Editing a minibinder against FAM136A

A phenylalanine midway along a helical stripe of aromatic side chains marked the binding site on the target, protein FAM136A from commelinids. All structures and changes in binding described here were computed, not measured.

Target sequence: MDPSGAMEERVVTERIRRKLEEVNAAAQQQLAGVQDHVNFTMQQAYFKCAYECFDRRRNQEGINNCVENCSVPVLTANNLVENEMARFQERLNRSLMVCQDKFEAAKLQKMKTDATQELESCVNRSIDDSIRVLPHVVEQIKSSLKMN

Starting binder, an 80-residue minibinder: SEDDRLRRAFERLARAFDEAAAAGADDLWEVQQRLTPEEQGIFWASIFASMHPRHQSEHVKRVRRHGLEQAAEALERLRQ

Co-folded model of the target and the binder:
Amino acid sequence: MDPSGAMEERVVTERIRRKLEEVNAAAQQQLAGVQDHVNFTMQQAYFKCAYECFDRRRNQEGINNCVENCSVPVLTANNLVENEMARFQERLNRSLMVCQDKFEAAKLQKMKTDATQELESCVNRSIDDSIRVLPHVVEQIKSSLKMN
Amino acid sequence: SEDDRLRRAFERLARAFDEAAAAGADDLWEVQQRLTPEEQGIFWASIFASMHPRHQSEHVKRVRRHGLEQAAEALERLRQ
């Protein structure tokens, strides 16, 4: 690979890396309201629930079980958010794998310099499409948590 | 007894959330400021235990940025 081709490849790789960082920033921004709701509203309900478990009719095992059950909504919410975001990441990863497969096929067909530019275009489209889907994923999470 | 201590702590924590909400806050840091250092320990330990492990490192960093070094050290020990 000549020096000018290596430099172009490094520039493209760096642009792709920065584009991937946009997905992470968008996810953090879109989830802020969900995280606030879980960390404040649901946590408040947990402590109120846990306080009420200390009933004189309950023995120590009954109190422990009652308090443990109070945490179920918060734990369930955190797991739901993580599961939905894992599915989002998996969809993006599969889309990027298609881009890689197309790039490898273009190299086997000995296509010229366009293979690297087509890779970047494919990756940018996948990332932009994923960012456009984020609000819908977040709305699904909010609906599942009954925030609407 | 330990049960009595936990009962009073949970009651105080629930009340602190109500007080923060009445003041218009929905921020854990506003709740934390209404608590004694002992109550803060229970507060953060409970929140930390409900948190997914991949977020715990960033949470420790946020606690340190708010100047709560003793709490951050306690949370770091819980991670290990």

The binder's first helix lay along target F40, F47, Y51 and F54. Its second and third helices met target N39, Q43 and their neighbours, while the end of the third and the start of the fourth reached target N78 and E82. Each design was made by editing the best binder so far, called the working design.

Design 1. H55Q in the binder was expected to lower affinity for the target greatly. Near the start of helix 4, H55 had formed a hydrogen bond with target E82. Glutamine can also donate hydrogen bonds, but this variant could not be placed reliably on the target, so the contacts offered no explanation. The edit was dropped.

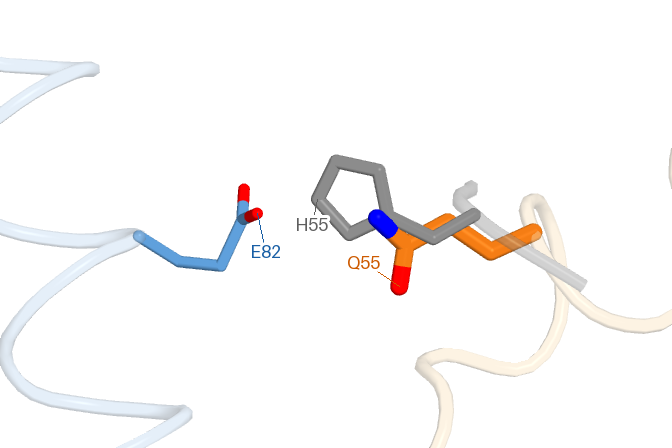
Binder H55Q beside target E82, overlaid on the earlier design's pose, with the old side chain gray, the new one orange and the target residue blue. The close-ups each come from a single predicted structure, whose polar contacts are dashed; the text goes by what most predictions agree on, which may be fewer bonds.

Design 2. With R7E and H55F, predicted binding came out much weaker than for the working design. In helix 1, R7 had rested against target Y51 and F54. Glutamate reversed its charge, while phenylalanine at 55 could not hydrogen-bond to target E82. No dependable arrangement emerged, and either edit could have been responsible. Neither was kept.

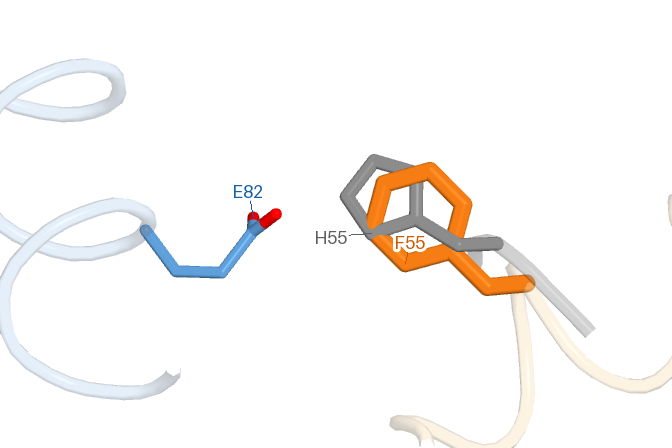
Binder H55F near target E82, overlaid on the earlier design's pose.

Design 3. D3I was expected to improve binding. At the start of helix 1, aspartate had lain against target F54; isoleucine kept that contact and also reached target Q60. A hydrophobic side chain probably suited the phenyl ring better than a carboxylate, which is costly to shield from water. This became the working design.

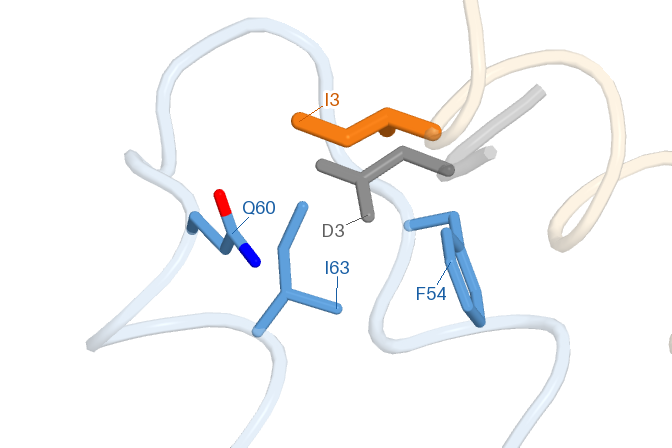
Binder D3I with target F54, Q60 and I63.

Design 4. For the binder in complex with the target, D26T with H52P was a predicted affinity-enhancing change. Both edits lay in loops. D26 had sat near the similarly charged target D36, whereas neutral threonine just brushed target D36 and F40. Proline at 52 traded histidine's contact with target E82 for one with N78. Less repulsion or a stiffer loop may have helped, but their effects could not be separated. Both edits were carried forward.

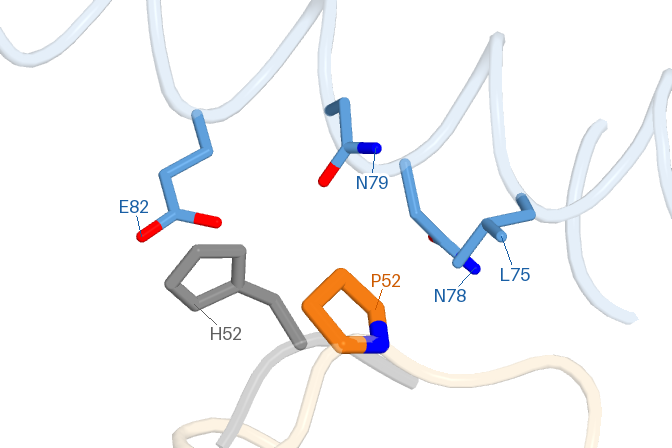
Binder H52P with target L75, N78, N79 and E82.

Design 5. A20F in the binder was expected to lower affinity sharply. This helix 1 alanine had sat against target F40, and with phenylalanine there, no trustworthy complex was obtained. A space that held a methyl group probably could not take a whole ring. Alanine stayed.

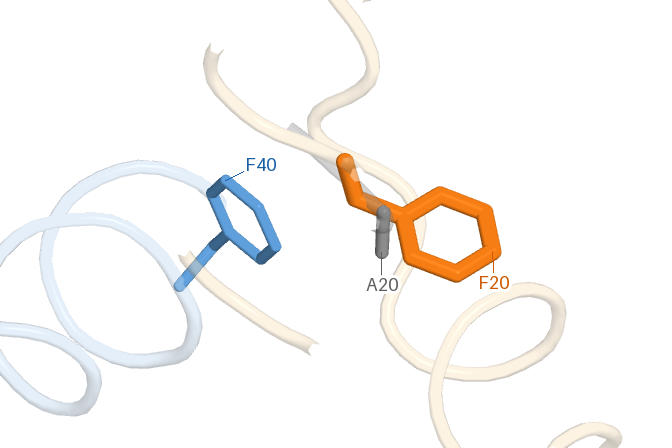
Binder A20F beside target F40.

Design 6. With H55N, computed binding came out about equal to that of the working design. By now H55 only grazed target E82, and the shorter asparagine made no lasting contact with the target. Giving up so marginal an interaction apparently cost little. The edit was not adopted.

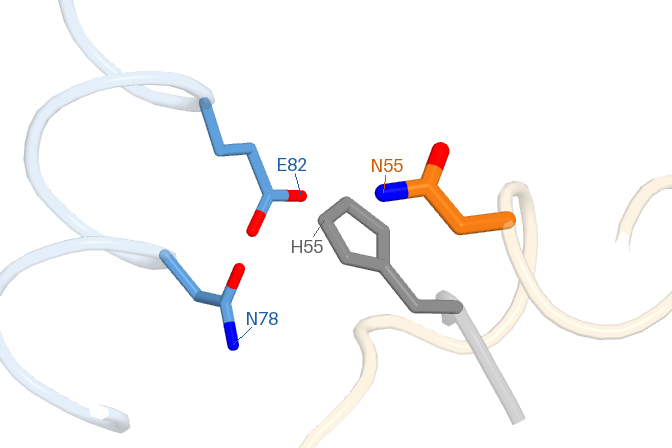
Binder H55N with target N78 and E82.

Design 7. A21M with H55V was expected to weaken binding. In helix 1, methionine kept alanine's contact with target F40 and added Q44, but binder V31 lost its hold on that same phenylalanine. Valine at 55, like histidine, hardly met target E82. The longer methionine may have crowded its neighbours, although its effect was not isolated. Both edits were discarded.

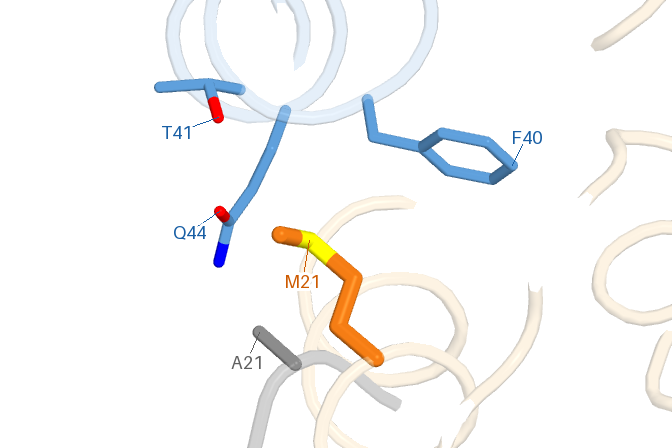
Binder A21M with target F40, T41 and Q44.

Design 8. In the modelled complex, V31F was a strongly affinity-reducing change. The new ring on helix 2 still met target F40, as valine had, and binder I3 gained contact with target F54. However, binder A21 parted from target F40, and binder S50 lost a hydrogen bond to target Q43. The extra bulk probably shifted the binder on the site. Valine was retained.

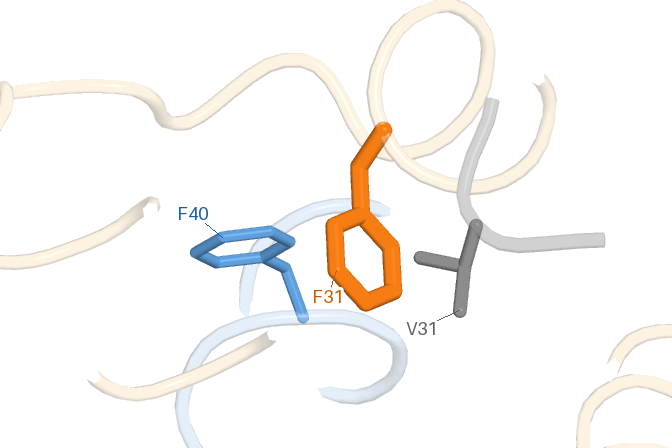
Binder V31F beside target F40.

Design 9. E11K and F17E in the binder were expected to lower affinity greatly. In helix 1, E11 had touched target Y51, and F17 had nestled among target F40, Q43, Q44 and F47. The variant had no reliable placement. Putting a charge in place of so central a ring was the likelier cause, though the charge reversal at 11 may have contributed. Neither edit survived.

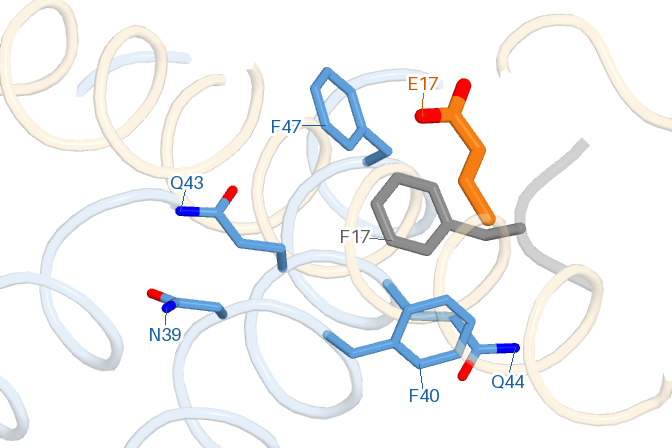
Binder F17E, overlaid on the earlier design's pose, with target N39, F40, Q43, Q44 and F47.

Design 10. With H55Q, predicted binding came out stronger than for the working design. Where histidine had skimmed target E82, glutamine lay against target N78 and hydrogen-bonded to its backbone. Binder S50 also gained a hydrogen bond to that asparagine. The same edit had fared badly in design 1, before D3I, D26T and H52P were present, so its value depended on its surroundings; perhaps the nearby proline had repositioned it. H55Q joined the working design.

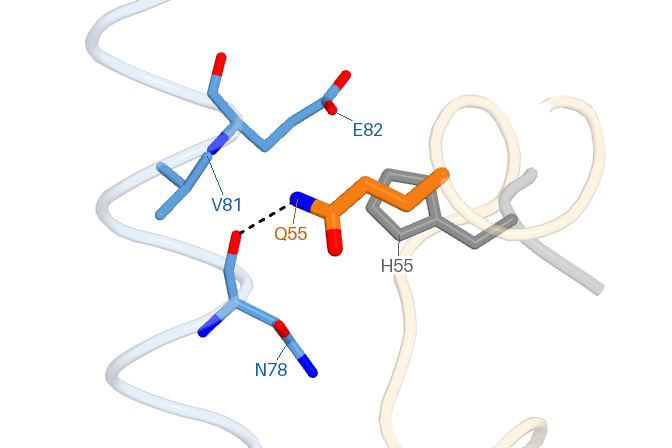
Binder H55Q with target N78, V81 and E82.

Design 11. I47F was expected to weaken binding severely. The binder's helix 3 isoleucine had touched target Q43 and F47, but its replacement met only Q43. Binder L28 also lost target N39, and binder S50 lost both its hydrogen bond to target Q43 and its contact with V74. The rigid ring plausibly wedged the surfaces apart. The edit was rejected.

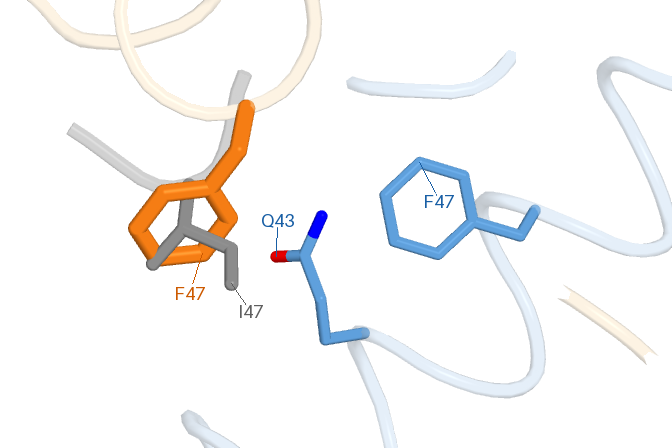
Binder I47F with target Q43 and F47.

Design 12. For the bound minibinder, A21P with R62K was predicted to be a strongly affinity-reducing change. Proline scarcely reached target F40, where alanine had fitted, and lysine in helix 4 lost arginine's faint contact with target N39. Binder S46 gained target Y46, but binder I47 left target F47 and binder S50 lost a hydrogen bond to target N78. Proline lacks a backbone NH and may have distorted helix 1, though it was not tested alone. The working design stood.

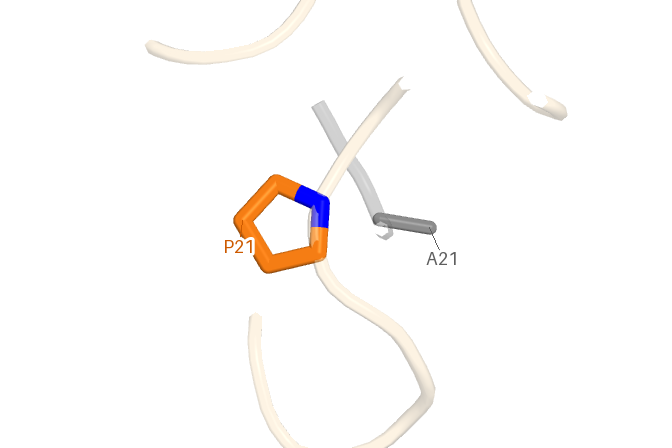
Binder A21P, with the old binder overlaid on the new pose and no target residue near enough to draw.

Design 13. A14R and S46I in the binder were expected to leave affinity essentially intact. Arginine in helix 1 kept target F47 and K48 and added Y51; isoleucine in helix 3 kept target F47 and added Y46, which binder F10 also reached. Meanwhile, binder D18 lost its salt bridge to target K48, and binder F43 and I47 came away from target F47. Gains and losses may have cancelled. Neither edit was kept.

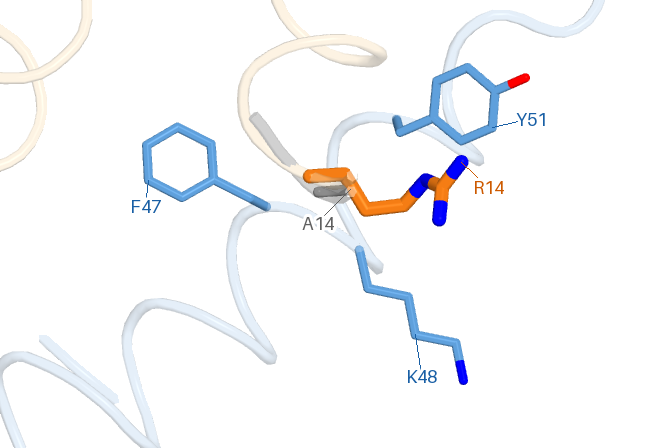
Binder A14R with target F47, K48 and Y51.

Design 14. With L28I, modelled binding came out about level with the working design. Both isomers rested on target N39 from helix 2. Binder F10 gained target Y46, while binder F43 and I47 lost target F47 and binder S50 lost its hydrogen bond to target Q43. Similar size and hydrophobicity probably made the swap tolerable despite these shifts. Leucine remained.

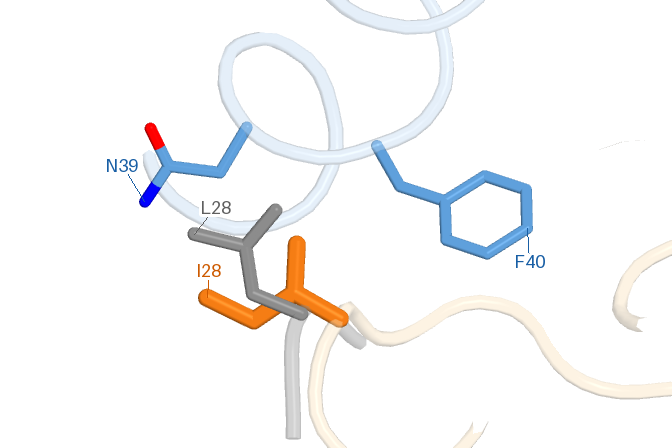
Binder L28I with target N39 and F40.

Design 15. F10H with H59F was expected to improve binding. Histidine in helix 1 preserved the contacts with target F47, Y51 and F54, but not A50. In helix 4, phenylalanine lightly touched target N39, where histidine had had no persistent partner. Binder I3 gained target D55 and R56. Yet binder D27 approached the like-charged target D36, and the losses seen in design 14 recurred. These mixed contacts did not clearly explain the gain or single out either edit. Both entered the working design.

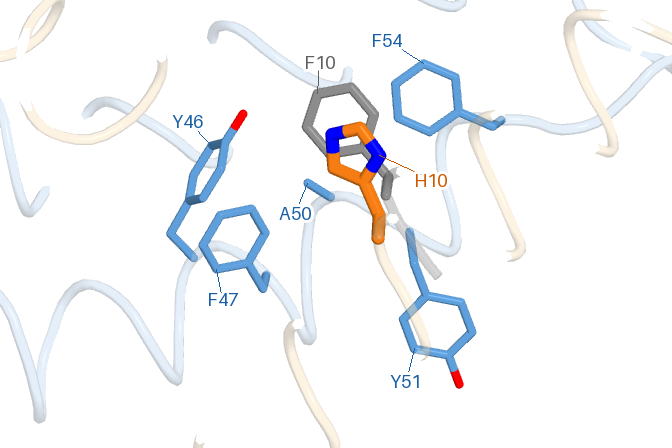
Binder F10H with target Y46, F47, A50, Y51 and F54.

Design 16. In the computed complex, S46Q was an affinity-neutral change. Serine in helix 3 had touched target F47; glutamine also lay against target Y46 and hydrogen-bonded to it and to Q43. Binder S50 regained its bond to target Q43, binder P52 met target N78, and binder D27 left target D36. The richer contacts brought no clear benefit, perhaps because interface hydrogen bonds replace bonds to water. Serine stayed.

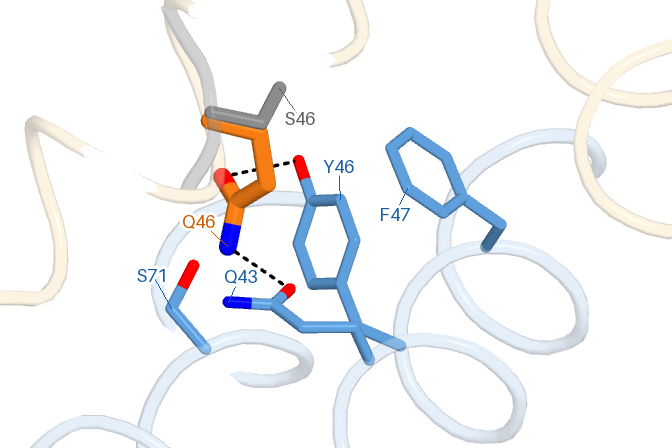
Binder S46Q with target Q43, Y46, F47 and S71.

Design 17. D18Q and M51D in the binder were expected to lower affinity steeply. In helix 1, D18 had made a hydrogen bond to target Q44 and a salt bridge to K48, while the binder's loop residue M51 had brushed target N39 and N78. The binder now sat differently, with Q18 grazing target Y46, V67 and S71 and its D51 lacking any stable partner. Either the lost pairing or the new loop charge could have displaced it. Both edits were dropped.

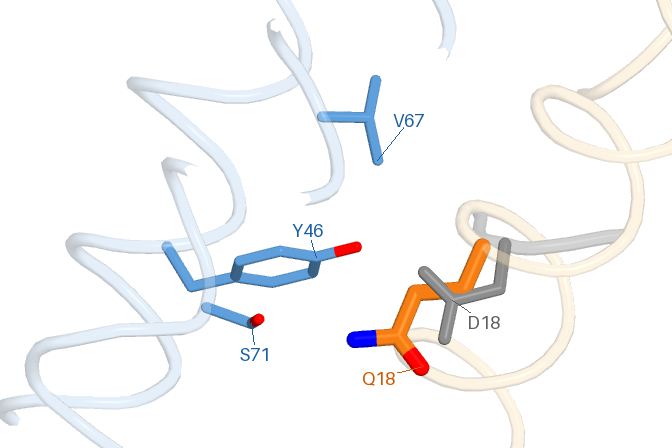
Binder D18Q with target Y46, V67 and S71, the old binder overlaid on the new pose.

Design 18. With L13W, predicted binding came out far weaker than for the working design. The helix 1 leucine had lain against target F47, and the variant settled into no convincing position. Tryptophan, although also hydrophobic, was probably too large for the space. Leucine was retained.

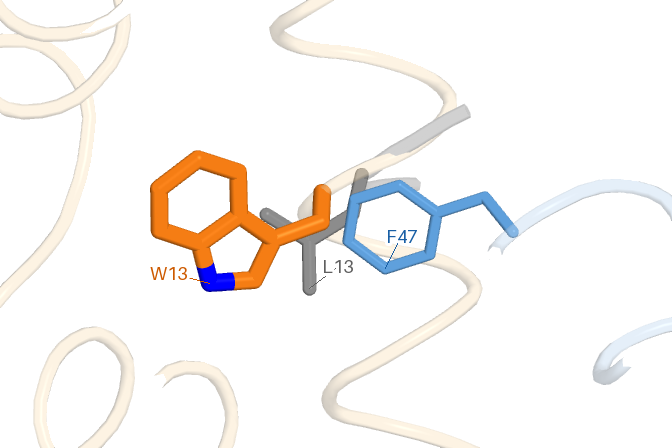
Binder L13W beside target F47.

Design 19. D18N was expected to leave binding much as it was. Asparagine kept the hydrogen bond to target Q44 but gave up the salt bridge to K48, and binder D27 moved away from target D36. The charge at 18 thus seemed dispensable, though reduced repulsion elsewhere may have compensated. Loss of that charge alone was therefore unlikely to explain design 17. The edit was not adopted.

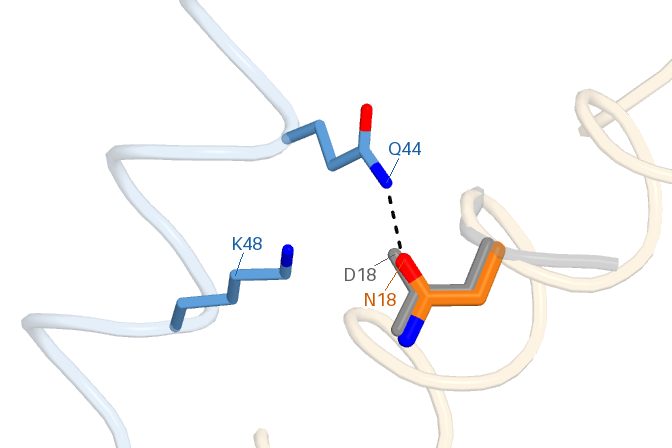
Binder D18N with target Q44 and K48.

The best binder overall was design 15, carrying D3I, F10H, D26T, H52P, H55Q and H59F. It was predicted to bind far more strongly than the start, with a confidently modelled interface.

Final sequence: SEIDRLRRAHERLARAFDEAAAAGATDLWEVQQRLTPEEQGIFWASIFASMPPRQQSEFVKRVRRHGLEQAAEALERLRQ

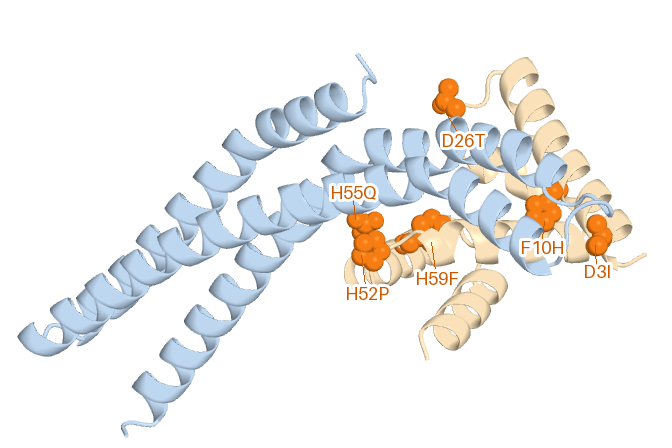
The whole final complex, with the target pale blue, the binder pale orange and the side chains that differ from the start shown as orange spheres.

The predictions favoured a binder whose first helix closely followed the target's aromatic stripe. That meant a hydrophobic residue at binder position 3 against target F54, a ring at position 10 beside target F47 and Y51, and binder F17 between target F40 and F47. Around those target rings, they favoured alanine at binder positions 20 and 21 and medium-sized aliphatic side chains at 13, 31 and 47. Binder positions 14, 28 and 46 tolerated the alternatives tried.

Among polar contacts, the predictions accepted aspartate or asparagine at binder position 18, hydrogen-bonding to target Q44. They favoured binder Q55, alongside S50, against target N78 and E82, but only once binder I3, T26 and P52 were in place. They argued most clearly against bulky aromatics at binder positions 13, 20, 31 and 47, so an aromatic target surface did not simply call for more rings. Less certainly, because the edits came in pairs, they disfavoured methionine or proline at binder position 21 and acidic side chains at 7, 17 and 51.